# Substitutions in a minibinder against a cupin type-2 domain-containing protein

Target, a cupin type-2 domain-containing protein: MNNMPFYKVNELPATEMLEGVFRRAVYLDKVMLTFFDFEPGREIPEHSHPHEQISYVLEGEMIFTLDGETRTLHAGEGATIPANAPHSATFPGTARVVDAWHPLRQDYK

Starting minibinder: EINLKLDTKKTDADDLYDNIANFFQDYYKQGGKISDLSAETKKSLKKAFERLIELIKEQGKDEDYFGSVMLQYKKLFN

This is the structural model for those sequences.
Amino acid sequence: MNNMPFYKVNELPATEMLEGVFRRAVYLDKVMLTFFDFEPGREIPEHSHPHEQISYVLEGEMIFTLDGETRTLHAGEGATIPANAPHSATFPGTARVVDAWHPLRQDYK
Amino acid sequence: EINLKLDTKKTDADDLYDNIANFFQDYYKQGGKISDLSAETKKSLKKAFERLIELIKEQGKDEDYFGSVMLQYKKLFN
């Protein structure tokens, strides 16, 4: 599946990671993109991980907290999340977000 | 219909992780809502999560490898 050189996000299998939070993934050996769809009112609780993460808002709003600092991010905006930095997010409306990861989130495959 | 398929007797962290993850996937596929989980089911889930945390530590596993399920734990019990 993820060995295909060309893909359409809406044709990738989706995992409901949390109620109303849907994840799709494409990846190689060392890089990963995950495409998230959020229903209104969803929240990702504060957490950290050793993976470096770059988050980018495709549609809607993401209220993002990184190292205790909160910003409302709109389409075309994002966050760079260093290894082990605490972060959380809330989504007042429908949102679509793409994240890049290194190393791969093995649990997101 | 919600059947409790958790098996806290599993001794391998990866096996227990899969068991918990599959419970939520099956539950969501059946249209289940977190708000509708019974007190009995939440108690069983809490025991399973706590056992998983123990196994991760005992077996020297990287907790971040189990992240999706641990986010679910935080949502239910924090």

All structures and binding outcomes described here were computed rather than measured.

## Step 1: serine 68 to threonine and leucine 71 to phenylalanine

Changing binder serine 68 to threonine and leucine 71 to phenylalanine sent computed binding sharply down, and the starting design remained the current lead. In helix 3, Ser68 had touched target Met17 and hydrogen-bonded to Arg23 and Asp107, while Leu71 had rested against target Ile44, Pro45 and His47. The variant could not be placed reliably. Either larger side chain may have crowded its site.

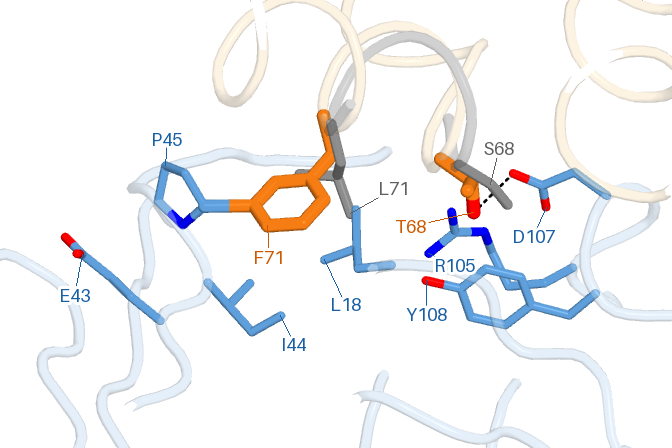
Leucine 71 to phenylalanine and serine 68 to threonine, with old side chains gray, new ones orange, and target residues including Ile44, Pro45 and Asp107 blue. Only one of the repeated predictions is pictured each time, with dashes for its possible hydrogen bonds; a bond that most other predictions lack is treated as absent in the text.

## Step 2: tyrosine 17 to arginine and tyrosine 28 to tryptophan

Tyrosine 17 to arginine and tyrosine 28 to tryptophan, both in helix 1, were together expected to enhance affinity and were carried forward. Tyr17 had grazed target Asp107, and Arg17 found no consistent partner. Trp28 lay against target Glu16, Leu18 and Glu19, as the tyrosine had, but lacked its hydrogen bond to the Glu19 backbone. Binder Asp64 also gained contact with target His51. The broader indole ring plausibly covered its patch better, although neither substitution was tested alone.

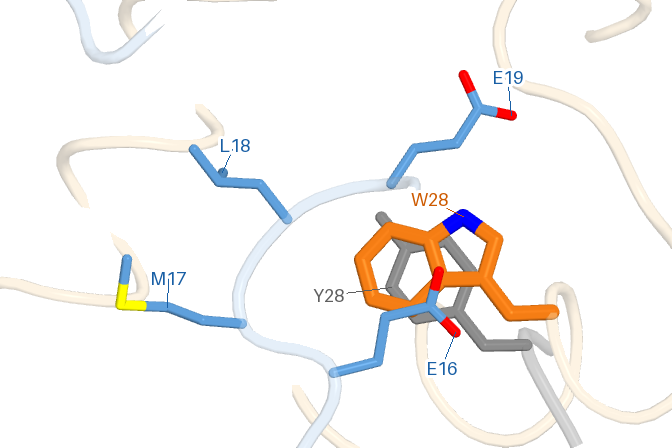
Tyrosine 28 to tryptophan, with target Glu16, Met17, Leu18 and Glu19.

## Step 3: glutamine 72 to methionine

The modelled interaction became much weaker with glutamine 72 to methionine, which was discarded. Gln72, in helix 3, had leaned on target Leu18. Although methionine would seem a natural partner for leucine, no dependable binding arrangement emerged, so the contacts left the loss unexplained.

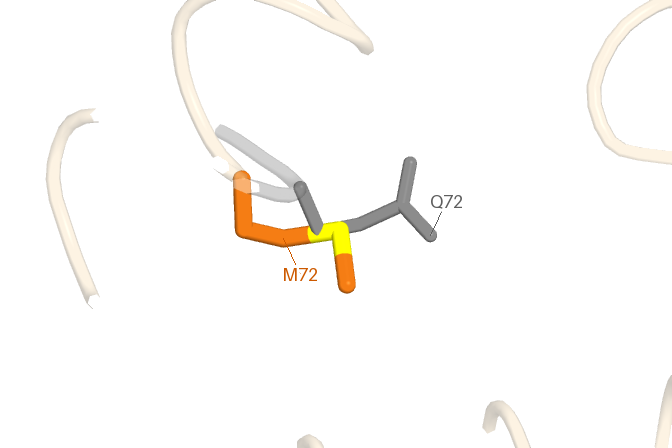
Glutamine 72 to methionine, with the old binder overlaid on the new pose and no target residue near enough to draw.

## Step 4: lysine 74 to glycine

Lysine 74 to glycine was expected to reduce affinity greatly and was not kept. The lysine had lain against target Pro45 and hydrogen-bonded to the Glu46 backbone, whereas the variant's position on the target was uncertain. Glycine offers no side chain for packing, and its flexibility may also have loosened helix 3.

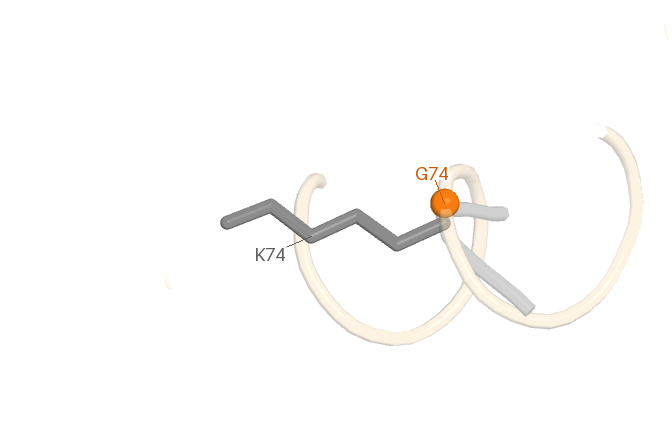
Lysine 74 to glycine, with the old binder superimposed on the new pose and no target residue within drawing range.

## Step 5: glutamine 25 to methionine and phenylalanine 66 to serine

Computed binding fell steeply when glutamine 25 to methionine was paired with phenylalanine 66 to serine, and both were dropped. Gln25 in helix 1 had hydrogen-bonded to the backbone of target Glu16, and Phe66 in helix 3 had only brushed target Asp107. The variant had no well-defined placement. Losing the polar amide, or an aromatic ring that perhaps supported the binder's fold, could have been responsible.

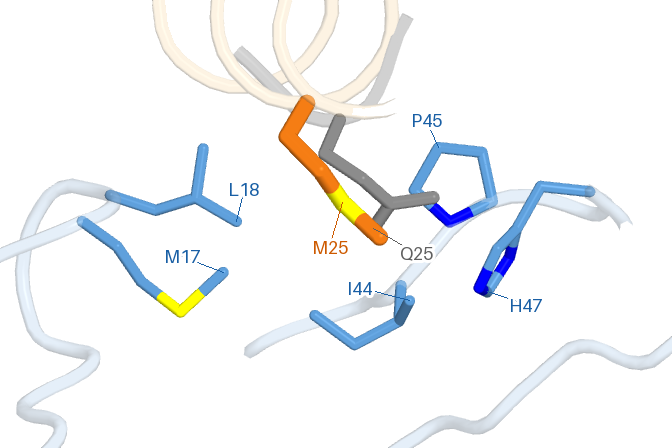
Glutamine 25 to methionine, with the old binder overlaid on the new pose and target Met17, Leu18, Ile44, Pro45 and His47 drawn.

## Step 6: aspartate 64 to serine

Aspartate 64 to serine strengthened the modelled interaction, and the variant became the current lead. This helix 3 residue had contacted target Pro50 and His51; as serine it met only Pro50. A small, neutral side chain may have suited the site because a carboxylate is costly to shield from water beside a nonpolar proline ring.

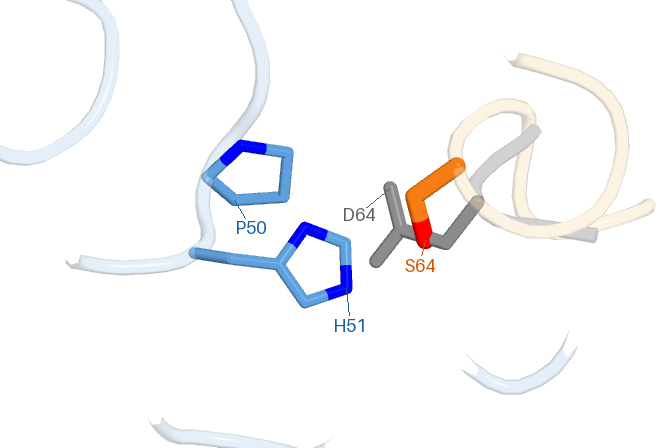
Aspartate 64 to serine, with target Pro50 and His51.

## Step 7: tyrosine 65 to aspartate

With tyrosine 65 to aspartate, computed binding went up, and the substitution was retained. Both side chains sat against target Gln106, so that contact did not require an aromatic ring. A turn along helix 3, binder Ser68 recovered the hydrogen bond to target Arg23 seen in the starting design and lost contact with Met17. The gain may have reflected a small shift of the helix, or a better match between aspartate and this polar surface.

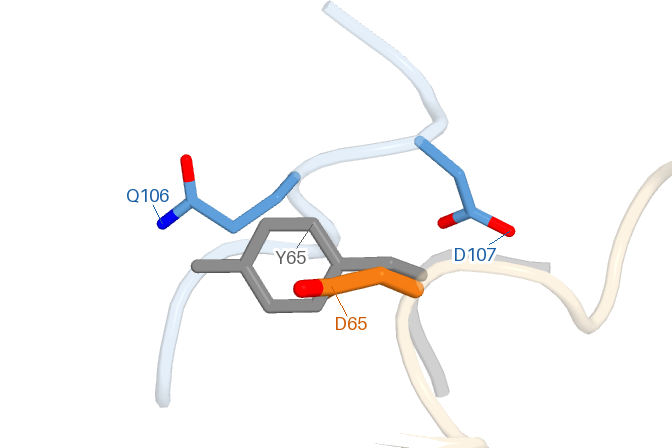
Tyrosine 65 to aspartate, with target Gln106 and Asp107.

## Step 8: aspartate 65 to asparagine and leucine 71 to tyrosine

Combining aspartate 65 to asparagine with leucine 71 to tyrosine made the modelled interaction far weaker, leaving the current lead unchanged. Asp65 had touched target Gln106, and Leu71 had fitted against target Ile44, Pro45 and His47. The new complex was too uncertain for contacts to be assigned. As in step 1, an aromatic ring at position 71 may have been too bulky, but a second substitution again obscured the cause.

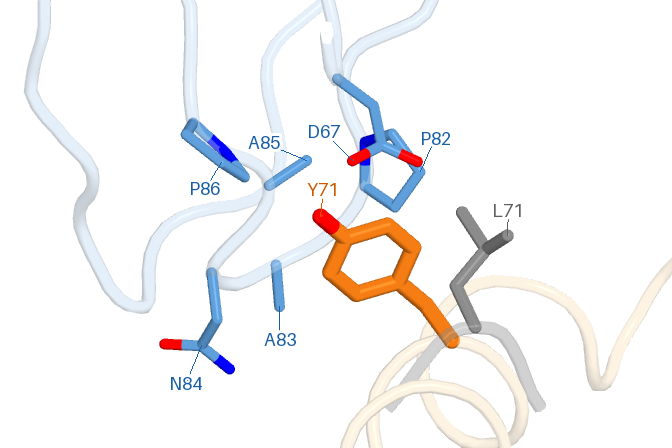
Leucine 71 to tyrosine, with the old binder overlaid on the new pose and target Asp67 and Pro82 through Pro86 drawn.

## Step 9: lysine 74 to threonine

Lysine 74 to threonine left computed binding about level, and the lysine stayed. Threonine preserved the contact with target Pro45 but gave up the hydrogen bond to the Glu46 backbone. Taken with the glycine result, this suggested that having a side chain against the proline mattered more than the bond or the positive charge.

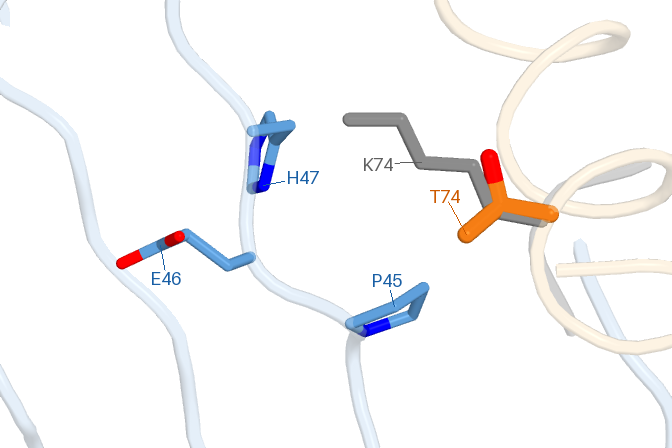
Lysine 74 to threonine, with target Pro45, Glu46 and His47.

## Step 10: serine 64 to aspartate

Reverting serine 64 to aspartate was expected to reduce affinity substantially, so serine was retained. The aspartate touched target Pro50 and restored the contact with His51, which evidently did not compensate for its cost. The direction agreed with step 6. Binder Asp65 was now adjacent, and repulsion between the neighbouring carboxylates may have added to the penalty.

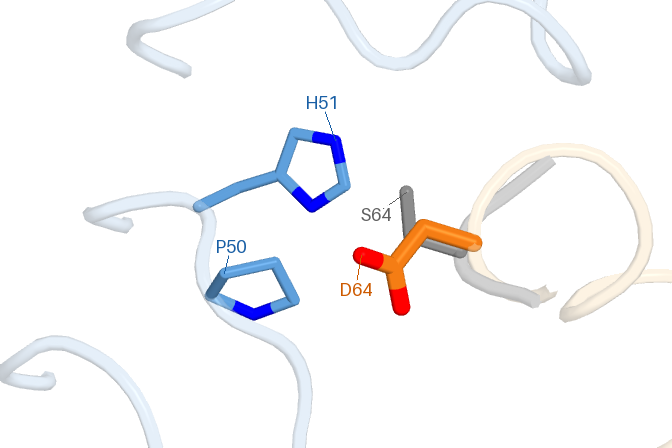
Serine 64 to aspartate, with target Pro50 and His51.

## Step 11: leucine 71 to threonine

Leucine 71 to threonine caused a large drop in computed binding and was rejected. Leucine had covered target Ile44, Pro45 and His47, and without it the binder had no convincing placement. Threonine was probably too short and polar for this largely hydrophobic patch. Made alone, the substitution showed that position 71 was sensitive in its own right.

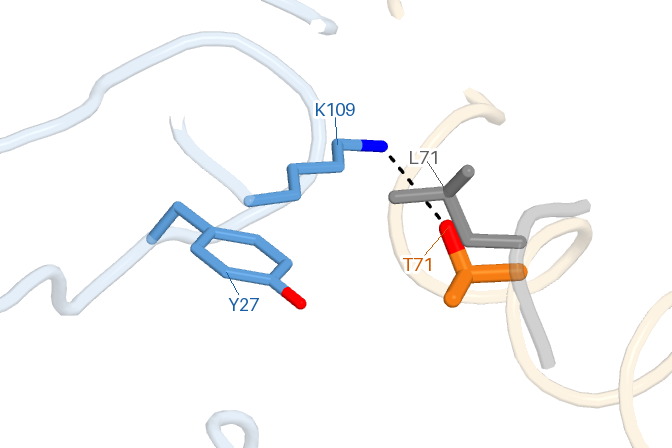
Leucine 71 to threonine, with the old binder overlaid on the new pose and target Tyr27 and Lys109 drawn.

## Step 12: isoleucine 34 to threonine and phenylalanine 66 to tyrosine

The modelled interaction grew stronger with isoleucine 34 to threonine and phenylalanine 66 to tyrosine, and both entered the current lead. In a binder loop, Thr34 kept the backbone hydrogen bond to target Glu19 and replaced isoleucine's packing with a further hydrogen bond to that residue. Tyr66, like the phenylalanine, only skimmed target Asp107. Elsewhere, binder Ser68 regained contact with target Met17, while binder Gln25 lost its bond to the target Glu16 backbone. Pairing a hydroxyl with glutamate was a plausible source of the gain, but the substitutions were not separated.

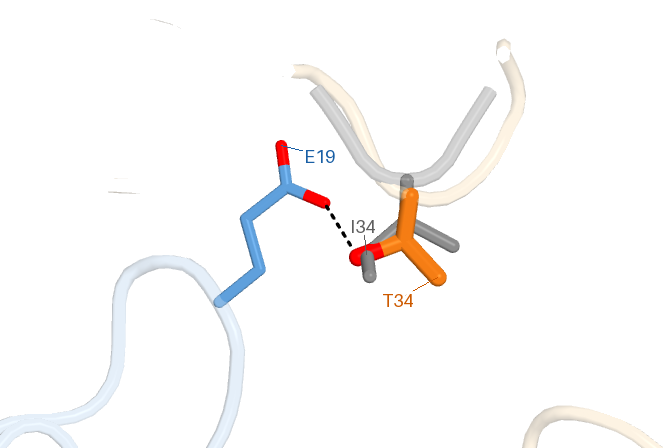
Isoleucine 34 to threonine, with target Glu19.

## Step 13: glutamine 72 to serine

Glutamine 72 to serine had little effect on predicted affinity and was not adopted. Where glutamine had rested on target Leu18, serine made only glancing contact with Met17 and Leu18, and binder Ser68 lost its packing against target Met17. Close packing from position 72 therefore appeared dispensable.

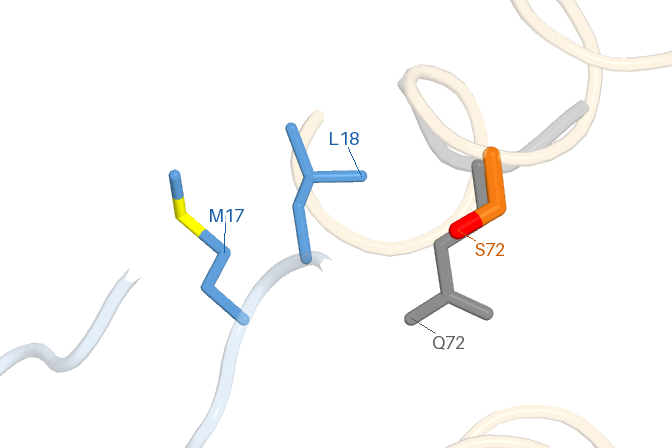
Glutamine 72 to serine, with target Met17 and Leu18.

## Step 14: leucine 71 to arginine and lysine 75 to arginine

Computed binding went down heavily after leucine 71 to arginine and lysine 75 to arginine, and neither was kept. Leu71 had by now contacted target Leu18 as well as Ile44, Pro45 and His47. One helical turn away, Lys75 had lain across target Leu18 and Pro45 and hydrogen-bonded to the Glu43 backbone. No trustworthy complex was predicted for the variant. A charge in the hydrophobic site of Leu71 was a likely liability, though Arg75 may have contributed.

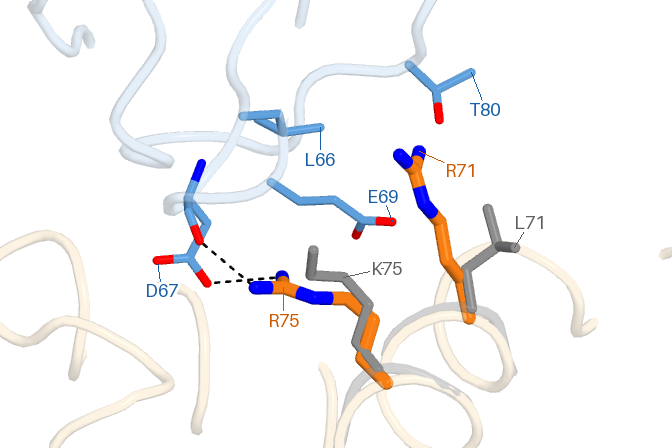
Lysine 75 to arginine and leucine 71 to arginine, with the old binder overlaid on the new pose and target Leu66, Asp67, Glu69 and Thr80 drawn.

## Step 15: glutamine 72 to asparagine

The modelled interaction was essentially unchanged by glutamine 72 to asparagine, and the current lead stood. The shorter amide stayed against target Leu18 and added a hydrogen bond to the Met17 backbone. That bond may merely have replaced one to water, giving little net benefit.

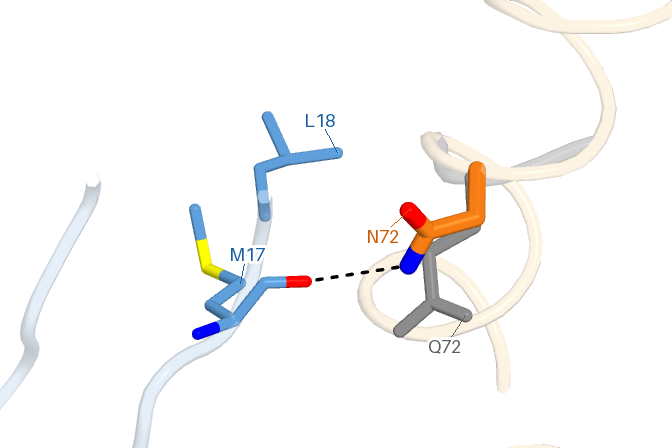
Glutamine 72 to asparagine, with target Met17 and Leu18.

## Step 16: tryptophan 28 to lysine and glutamine 72 to leucine

Tryptophan 28 to lysine, together with glutamine 72 to leucine, was expected to reduce affinity severely, and the pair was discarded. Trp28 had spanned target Glu16 through Glu19, whereas Lys28 reached only Glu16, forming a salt bridge. Leu72 still touched target Leu18. Binder Thr34 lost its backbone bond to target Glu19, and binder Lys75 lost its hold on target Leu18 and Glu43. The salt bridge may have been a poor exchange for broad aromatic coverage, although step 3 suggested that a nonpolar residue at position 72 could also be harmful.

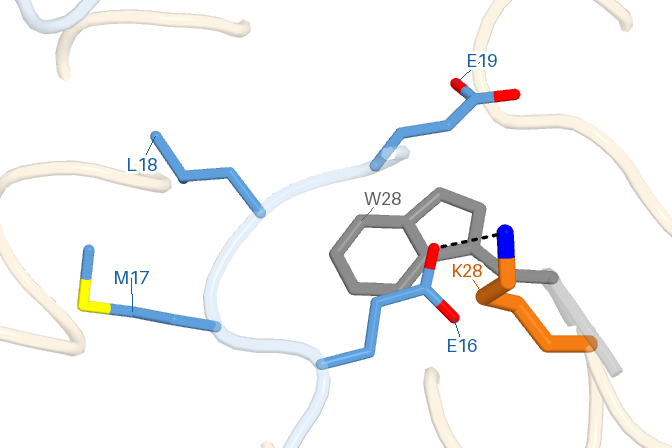
Tryptophan 28 to lysine, with target Glu16, Met17, Leu18 and Glu19.

## Step 17: glutamine 25 to phenylalanine

Glutamine 25 to phenylalanine greatly weakened the modelled interaction and was set aside. Gln25 had been only lightly in touch with target Thr15 and Glu16, and Phe25 made no lasting contact. In helix 3, binder Lys75 lost its packing against target Leu18 and Pro45, hinting that the bulky ring altered how the whole binder sat.

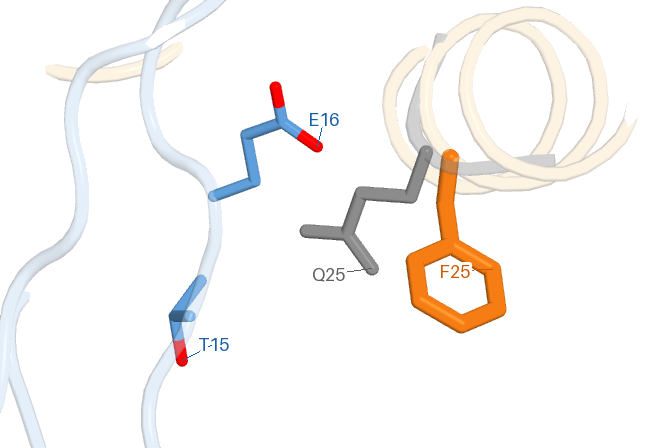
Glutamine 25 to phenylalanine, with target Thr15 and Glu16.

## Step 18: lysine 75 to arginine

On its own, lysine 75 to arginine lowered computed binding, so the lysine was kept. Packing against target Leu18 and Pro45 and the hydrogen bond to the Glu43 backbone gave way to faint contacts with those residues and Glu19. Binder Gln25 regained its bond to the target Glu16 backbone without offsetting the loss. Because charge was conserved, lysine's slimmer shape probably explained the preference.

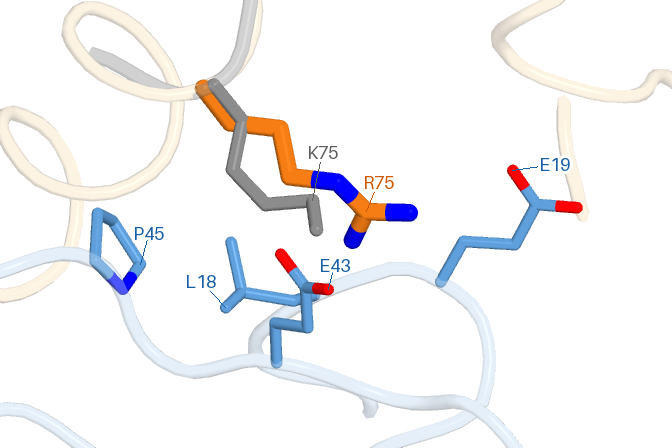
Lysine 75 to arginine, with target Leu18, Glu19, Glu43 and Pro45.

## The final design and the target's preferences

The best design was that of step 12, which differed from the start by Arg17, Trp28, Thr34, Ser64, Asp65 and Tyr66. Its interface was confidently predicted, and its computed binding was far stronger than that of the starting design.

Final minibinder: EINLKLDTKKTDADDLRDNIANFFQDYWKQGGKTSDLSAETKKSLKKAFERLIELIKEQGKDESDYGSVMLQYKKLFN

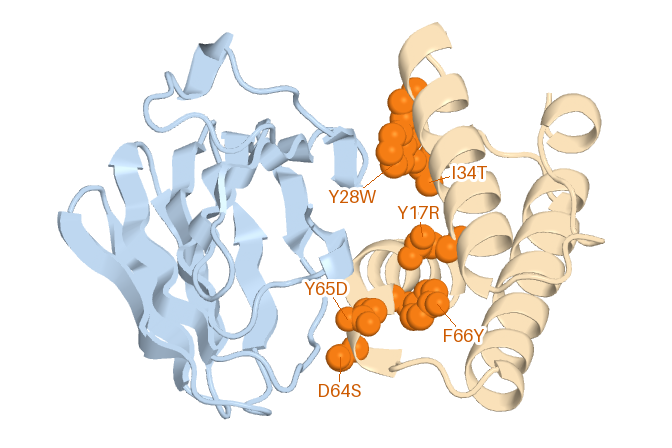
The whole final complex, with the target pale blue, the binder pale orange and side chains that differ from the start as orange spheres.

The predictions favored an interface carried mainly by binder helix 3. Leucine at position 71 covered target Leu18, Ile44, Pro45 and His47, supported by lysine at 75 and by lysine or threonine at 74. Earlier in the helix, small or polar residues suited the surface: neutral Ser64 beside target Pro50, Asp65 beside target Gln106, and Gly67 and Ser68 hydrogen-bonding through their backbones to target Asp107, with Ser68 also bonded to target Arg23. Along target Glu16 to Glu19, the favored design placed a broad aromatic ring at binder position 28 and a hydroxyl at 34, although each arrived with another substitution. Binder position 72 tolerated glutamine, asparagine or serine.

The predictions disfavored aspartate at binder position 64, threonine at 71, methionine at 72, glycine at 74, arginine at 75 and phenylalanine at 25. Paired substitutions also cautioned, less conclusively, against aromatic or charged residues at 71, lysine at 28, and other nonpolar side chains at 25 and 72.